Antibody Fv design against a Vibrionaceae phage protein

The target is a phage protein from Vibrionaceae: MSEIIEQIEWLKRQFSSEAKKVRTNARERINYTYYKRVIENTKRKHPNDPLLDGLDVLLFEFYMLAEEYNG

The starting Fv, numbered sequentially along each of its heavy (HC) and light (LC) chains, is: VH: EVQLLESGGGLVQPGGSLRLSCAASGFTISSYGMSWVRQAPGKGLEWVSAIFVRGGRTYYADSVKGRFTISRDNSKNTLYLQMNSLRAEDTAVYYCAKRPSADNLESFWGQGTLVTVSS VL: DIQMTQSPSSLSASVGDRVTITCRASQSIDIILNWYQQKPGKAPKLLIYAAKFLQSGVPSRFSGSGSGTDFTLTISSLQPEDFATYYCQQPPKSQDTFGQGTKVEIK

Predicted complex (target, then binder):
Amino acid sequence: MSEIIEQIEWLKRQFSSEAKKVRTNARERINYTYYKRVIENTKRKHPNDPLLDGLDVLLFEFYMLAEEYNG
Amino acid sequence: EVQLLESGGGLVQPGGSLRLSCAASGFTISSYGMSWVRQAPGKGLEWVSAIFVRGGRTYYADSVKGRFTISRDNSKNTLYLQMNSLRAEDTAVYYCAKRPSADNLESFWGQGTLVTVSS
Amino acid sequence: DIQMTQSPSSLSASVGDRVTITCRASQSIDIILNWYQQKPGKAPKLLIYAAKFLQSGVPSRFSGSGSGTDFTLTISSLQPEDFATYYCQQPPKSQDTFGQGTKVEIK
């Protein structure tokens, strides 16, 4: 499994975990800046990889989760 | 089938009040952020207000802050916009919209209700 | 706050033409940009989310590109049903910021 596929799968697991936390606990927040940085670093390491679209979808999903739950 | 149906628009004098309603079907409004967006005749879209899932947090455009109040009644699955101290520049079609969310990226809009503020 | 500036404000085109509309953000918004289509008397309809991904049911002649501050909506071969006004939008936390719109008219 390529490094970018592993990173995408890790990010999907983090998204599911973060979503569960914020939906069940009003004190929880999403560190969008952290996930944005992880995604940006991954894109720098793998320029022009066709799997970069998967990272962009995840970035948008993290943004939307943070918008709704961080306040 | 998701539907949003706005009502309560009409003709009102400056300084008057109106309450807009948006009845939702096909989804539960308490599970999503909701917003009001308006469009003055011949003009572009202008965001007015939003209500978020967590804590009933509400936000307003500077142009309406202090005069408009967004709220929802989860038992009626209905979103409201109370508009007070209306001005001519508030004249617009008012749309109710379900905000995209991470688990449902779709954006649903009602057909709008017209508010006309004139003497 | 972030301002969204669309170009052009209007254009005239014929069926079959390639149409390009641009949107510029006053500061970087990464890929956090949506495109909407609005026909007269109708509510806006989401076409593109996250700069380049087509919403379900949107024809493949629509495409989006860009990141950071500069974004483009392209219609590869304009159809009669595509004559409408198009808006870019950045959905920030406390408000949605729309561009001023681009009207696409029959030549």

All structures and changes in binding described here are predictions, not measurements.

Mutant 1 changes LC P to I at position 91 and LC S to N at position 94. Relative to the starting template, it is predicted to weaken association. LC I91 lacks the proline's backbone hydrogen bond to target Y63, and LC N94 loses a faint contact with target E67. The missing bond may account for the decline.

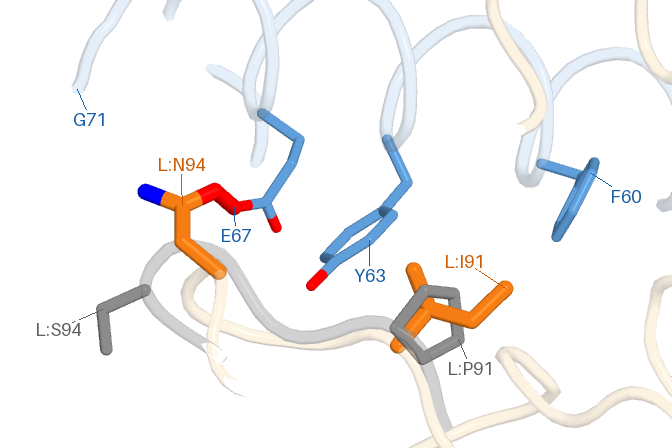
LC P to I at 91 and S to N at 94 near target F60, Y63 and E67, with old side chains gray, new ones orange and target residues blue. These views use one predicted model apiece and draw its polar contacts as dashes; the text goes by what most predictions agree on, which may be fewer bonds.

Mutant 2 changes LC P to S at position 92 and LC K to L at position 93, and there is reason to expect stronger binding. LC position 92 still only grazes the target, while LC L93 keeps the backbone hydrogen bond to target E67 without the lysine's packing. These contacts explain little, though a new bond from the HC A102 backbone to target E68 may help. This becomes the template.

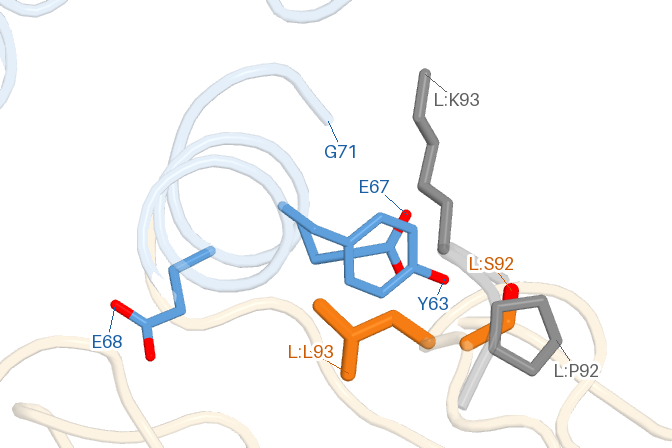
LC P to S at 92 and K to L at 93, with target Y63, E67 and E68.

Mutant 3, HC F to K at position 52 with LC D to S at position 96, likely favors complex formation. HC F52 lies against target residues E68 through G71; the lysine still contacts E68 and Y69 and adds a hydrogen bond to the N70 backbone. LC position 96 makes no lasting contact either way. Both replacements shift the charge in a direction that may suit this acidic site, and both carry forward.

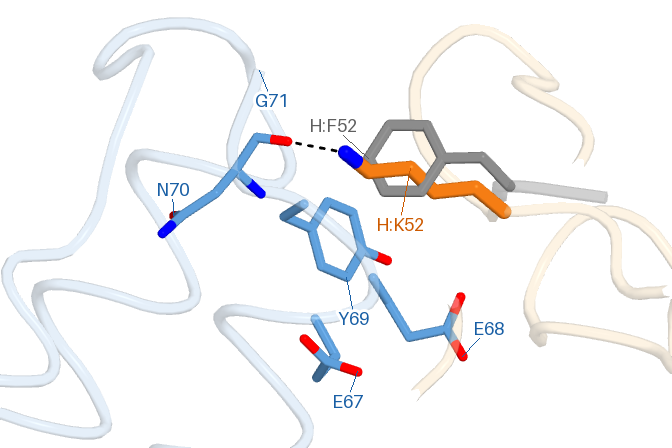
HC F to K at 52, with target E68, Y69 and N70.

For mutant 4, HC S to L at position 101 with HC L to H at position 105, binding probably persists unchanged. HC position 101 trades a faint touch on target M64 for packing against E68. HC H105 retains target F60 and adds a hydrogen bond to E61. The extra contacts bring no evident benefit, and the template stays.

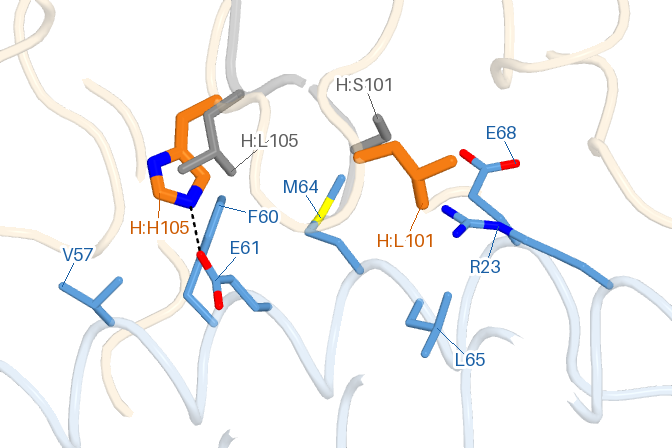
HC S to L at 101 and L to H at 105, with target F60, E61 and E68.

With mutant 5, HC R to H at position 54 and HC A to I at position 102, the predicted hold on the target loosens. HC R54 hydrogen bonds to target N25 and the backbones of R27, E28, E68 and Y69, whereas histidine merely rests against Y69. That loss plausibly outweighs HC I102 exchanging target E61 for R23 and L65. Neither replacement is kept.

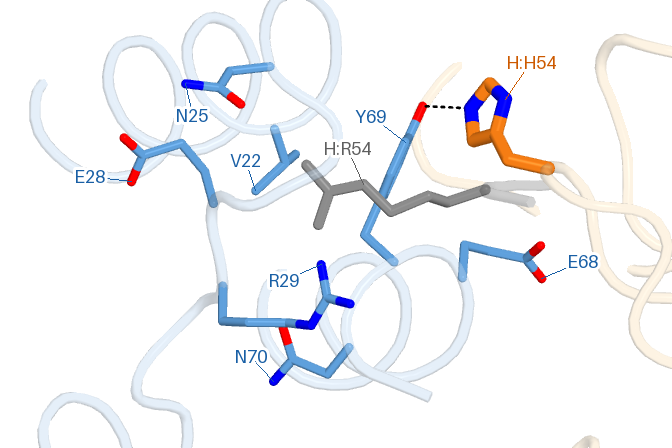
HC R to H at 54, with target N25, E28 and Y69.

Mutant 6 changes HC G to S at position 33 and LC D to Y at position 30, with no predicted effect on association relative to the template. HC position 33 remains marginal. LC Y30 gives up a salt bridge to target K36, but escapes the like charge of E40, packs against K36, E40 and L59, and hydrogen bonds to K43. Elsewhere, HC bonds to target E68 disappear. Gains and losses may cancel, and the template stands.

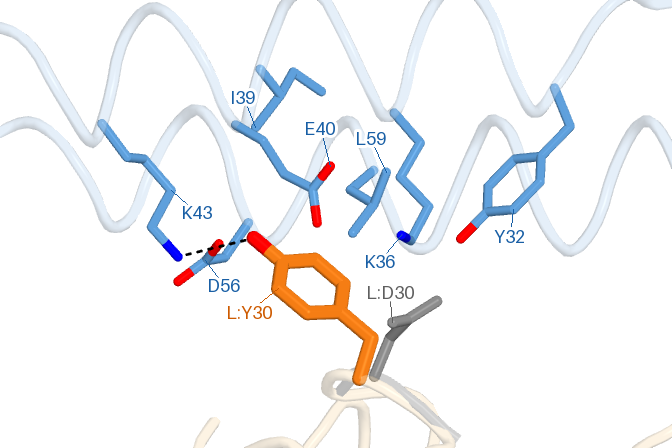
LC D to Y at 30, with target K36, E40, K43 and L59.

Mutant 7 combines HC R to H at position 54 with LC K to N at position 52, and weaker binding is expected. The arginine's hydrogen bonds vanish again, and LC N52 forfeits salt bridges to target D53 and D56. Either loss could be responsible, and the mutant is dropped.

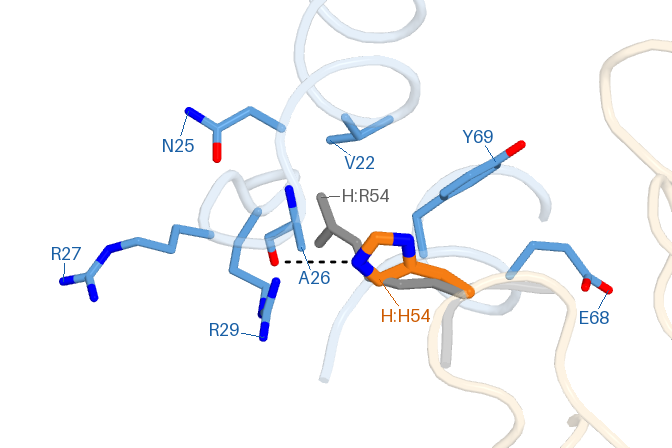
HC R to H at 54, with target N25, R27 and Y69.

Mutant 8, LC I to V at position 31 with LC F to L at position 53, likely leaves complex formation unaffected. The shorter LC V31 withdraws from target L59 and F60. LC L53 covers target D53, D56 and V57 as phenylalanine does, suggesting that the ring is dispensable. The template is retained.

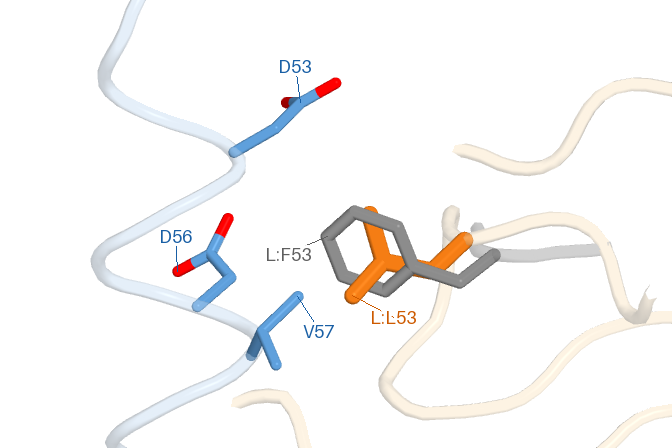
LC F to L at 53, with target D53, D56 and V57.

For mutant 9, HC L to V at position 105 with LC I to S at position 31, binding probably stays about the same. Both smaller side chains retreat from target F60, and LC S31 only skims L59. Neighboring LC I32 picks up target L59, perhaps compensating. Neither replacement is adopted.

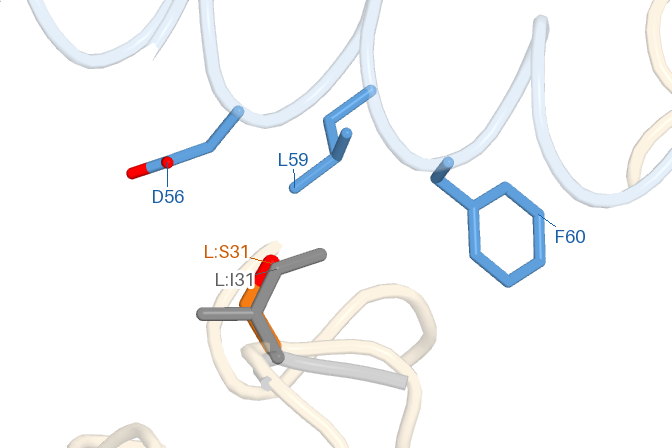
LC I to S at 31, with target D56, L59 and F60.

With mutant 10, HC P to L at position 100 and HC D to Y at position 103, the modelled hold is essentially unchanged. HC L100 reaches target F60, where proline only brushes M64. HC Y103 swaps the salt bridge to target R23 for packing against A19, R23 and L65, possibly an even trade. The template stays.

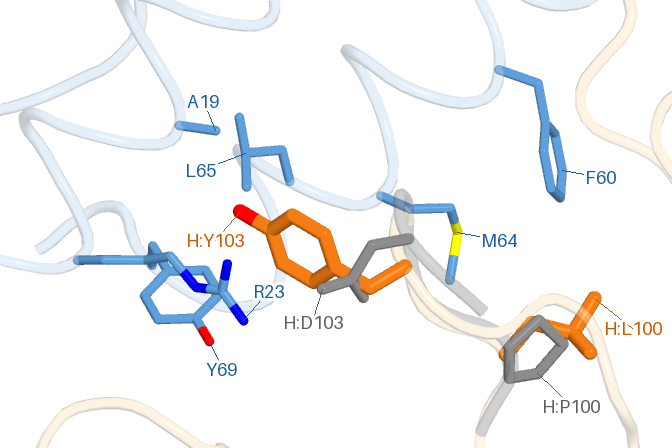
HC P to L at 100 and D to Y at 103, with target A19, R23, F60 and L65.

Mutant 11 changes HC I to V at position 51 and LC K to V at position 52, weakening the computed association relative to the template. HC position 51 hardly meets the target in either form, while LC V52 cannot pair with target D53 and D56. As in mutant 7, the lost salt bridges are a plausible cause. The pair is discarded.

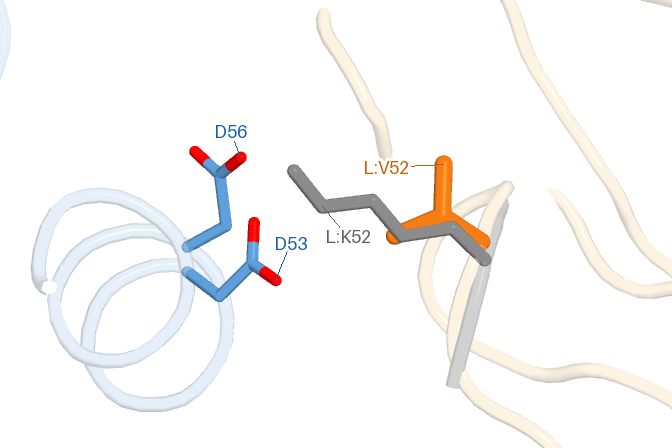
LC K to V at 52, with target D53 and D56.

Mutant 12 joins HC G to S at position 33 with HC K to F at position 52, and there is reason to expect much weaker binding. HC F52 contacts only target G71, losing E68, Y69 and the bond to N70, and adjacent HC V53 and R54 also lose hydrogen bonds. HC S33 remains peripheral and is tolerated in mutant 6, so suspicion falls mainly on removing the lysine. The template stands.

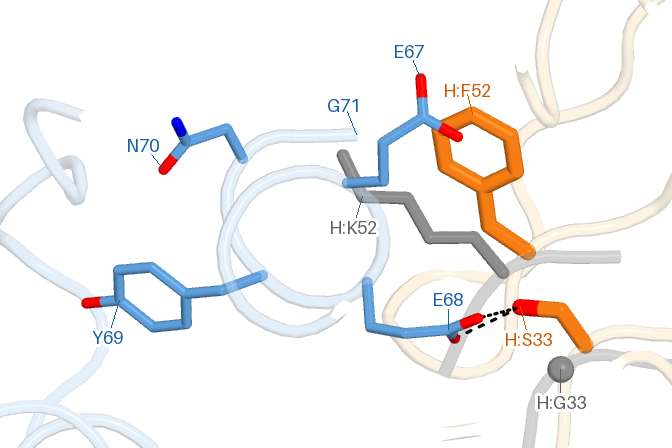
HC G to S at 33 and K to F at 52, with target E68, Y69, N70 and G71.

Mutant 13, HC V to Y at position 53 with LC D to E at position 30, likely disfavors complex formation strongly. LC E30 preserves the salt bridge to target K36 and adds a hydrogen bond to Y32. HC Y53 keeps target E68 but trades Y69 for V22, while HC R54 loses its bonds to the target R27 and E28 backbones and reaches A26 instead. The bulky ring may displace its neighbors. Neither replacement is kept.

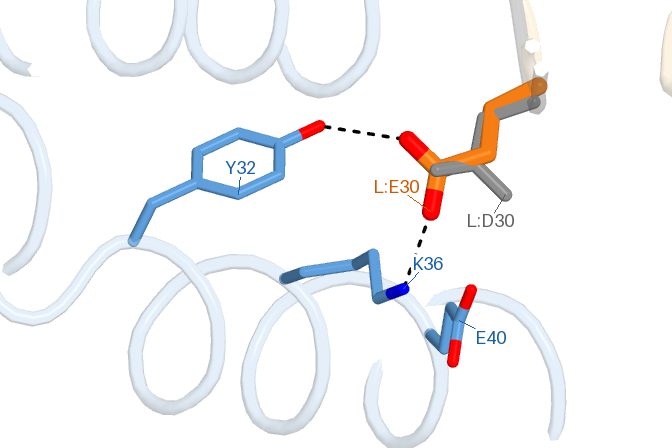
LC D to E at 30, with target Y32, K36 and E40.

For mutant 14, LC N to V at position 34 with LC P to Y at position 91, binding probably deteriorates sharply. LC V34 loses a slight contact with target F60, and LC position 91 moves from grazing target Y63 and E67 to lying against M64. HC K52 also loses target Y69. These modest shifts do not explain so large a decline. The mutant is dropped.

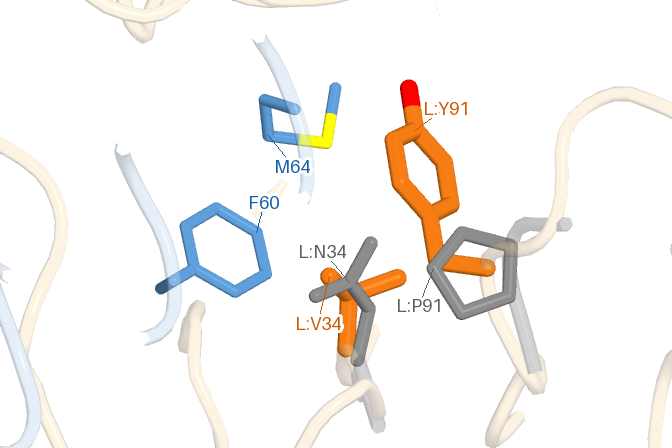
LC N to V at 34 and P to Y at 91, with target F60 and M64.

With mutant 15, HC R to N at position 57 and HC R to Y at position 99, the predicted hold tightens. HC N57 skims the target's C terminus, where arginine has no stable contact, and HC Y99 gives up a salt bridge to target E68. The benefit may be indirect, since HC K52 now engages target E67 and HC V53 bonds backbone to backbone with target E68. This becomes the template.

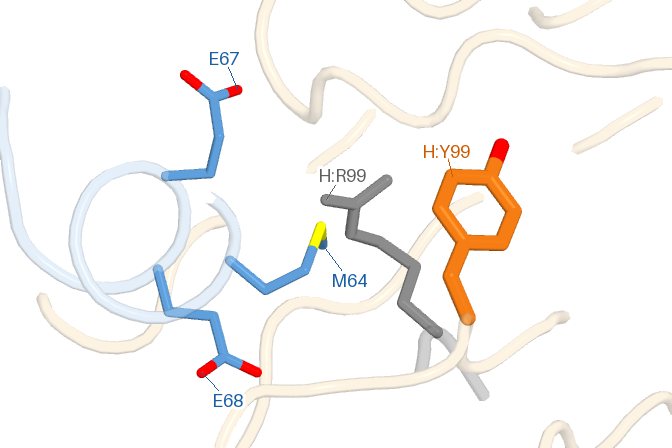
HC R to Y at 99, with target M64, E67 and E68.

Mutant 16 changes HC L to G at position 105 and LC I to Y at position 31, and is predicted to weaken association relative to the new template. Both positions lose target F60, although LC Y31 gains a hydrogen bond to target D56. Given the tolerance in mutant 9, complete removal of the HC side chain or added LC bulk may be the problem. The pair is discarded.

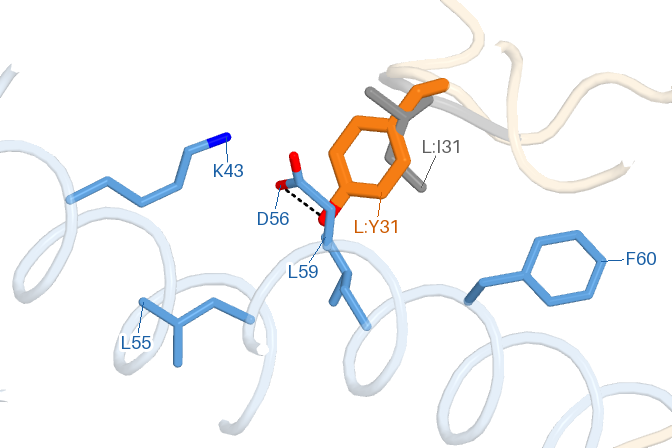
LC I to Y at 31, with target D56, L59 and F60.

The best design is mutant 15, which has a confidently modelled interface and is predicted to bind far better than the start. It accumulates HC K52, N57 and Y99 and LC S92, L93 and S96: VH: EVQLLESGGGLVQPGGSLRLSCAASGFTISSYGMSWVRQAPGKGLEWVSAIKVRGGNTYYADSVKGRFTISRDNSKNTLYLQMNSLRAEDTAVYYCAKYPSADNLESFWGQGTLVTVSS VL: DIQMTQSPSSLSASVGDRVTITCRASQSIDIILNWYQQKPGKAPKLLIYAAKFLQSGVPSRFSGSGSGTDFTLTISSLQPEDFATYYCQQPSLSQSTFGQGTKVEIK

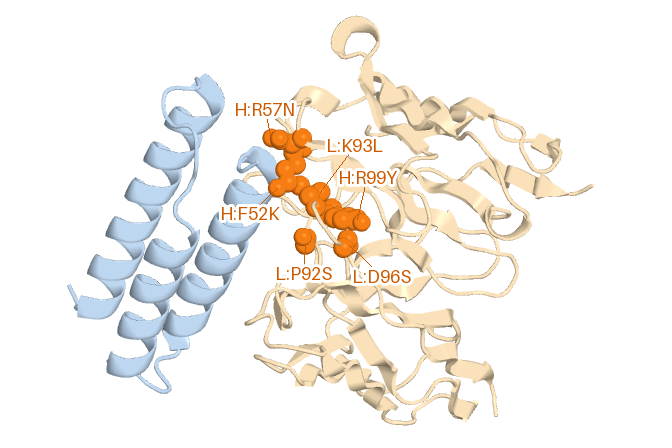
The final complex, with the target pale blue, the binder pale orange and side chains that differ from the start as orange spheres.

Because replacements come in pairs, individual preferences are inferred. The predictions favor long, positively charged side chains at three sites: HC K52 against the target's C-terminal backbone, HC R54 bridging target R27, E28 and Y69, and LC K52 paired with target D53 and D56. Positive charge is not needed everywhere, as HC positions 57 and 99 show. Compact HC V53 and LC P91 are also favored, and the best model surrounds target F60 with HC P100 and L105 and LC I31, I32, Y49 and A50. That cluster tolerates some trimming, while LC positions 30 and 53 and HC position 103 accept other side chains that maintain contact. The predictions argue against removing the three basic anchors, adding bulk at HC position 53 or LC position 91, and combining HC G105 with LC Y31.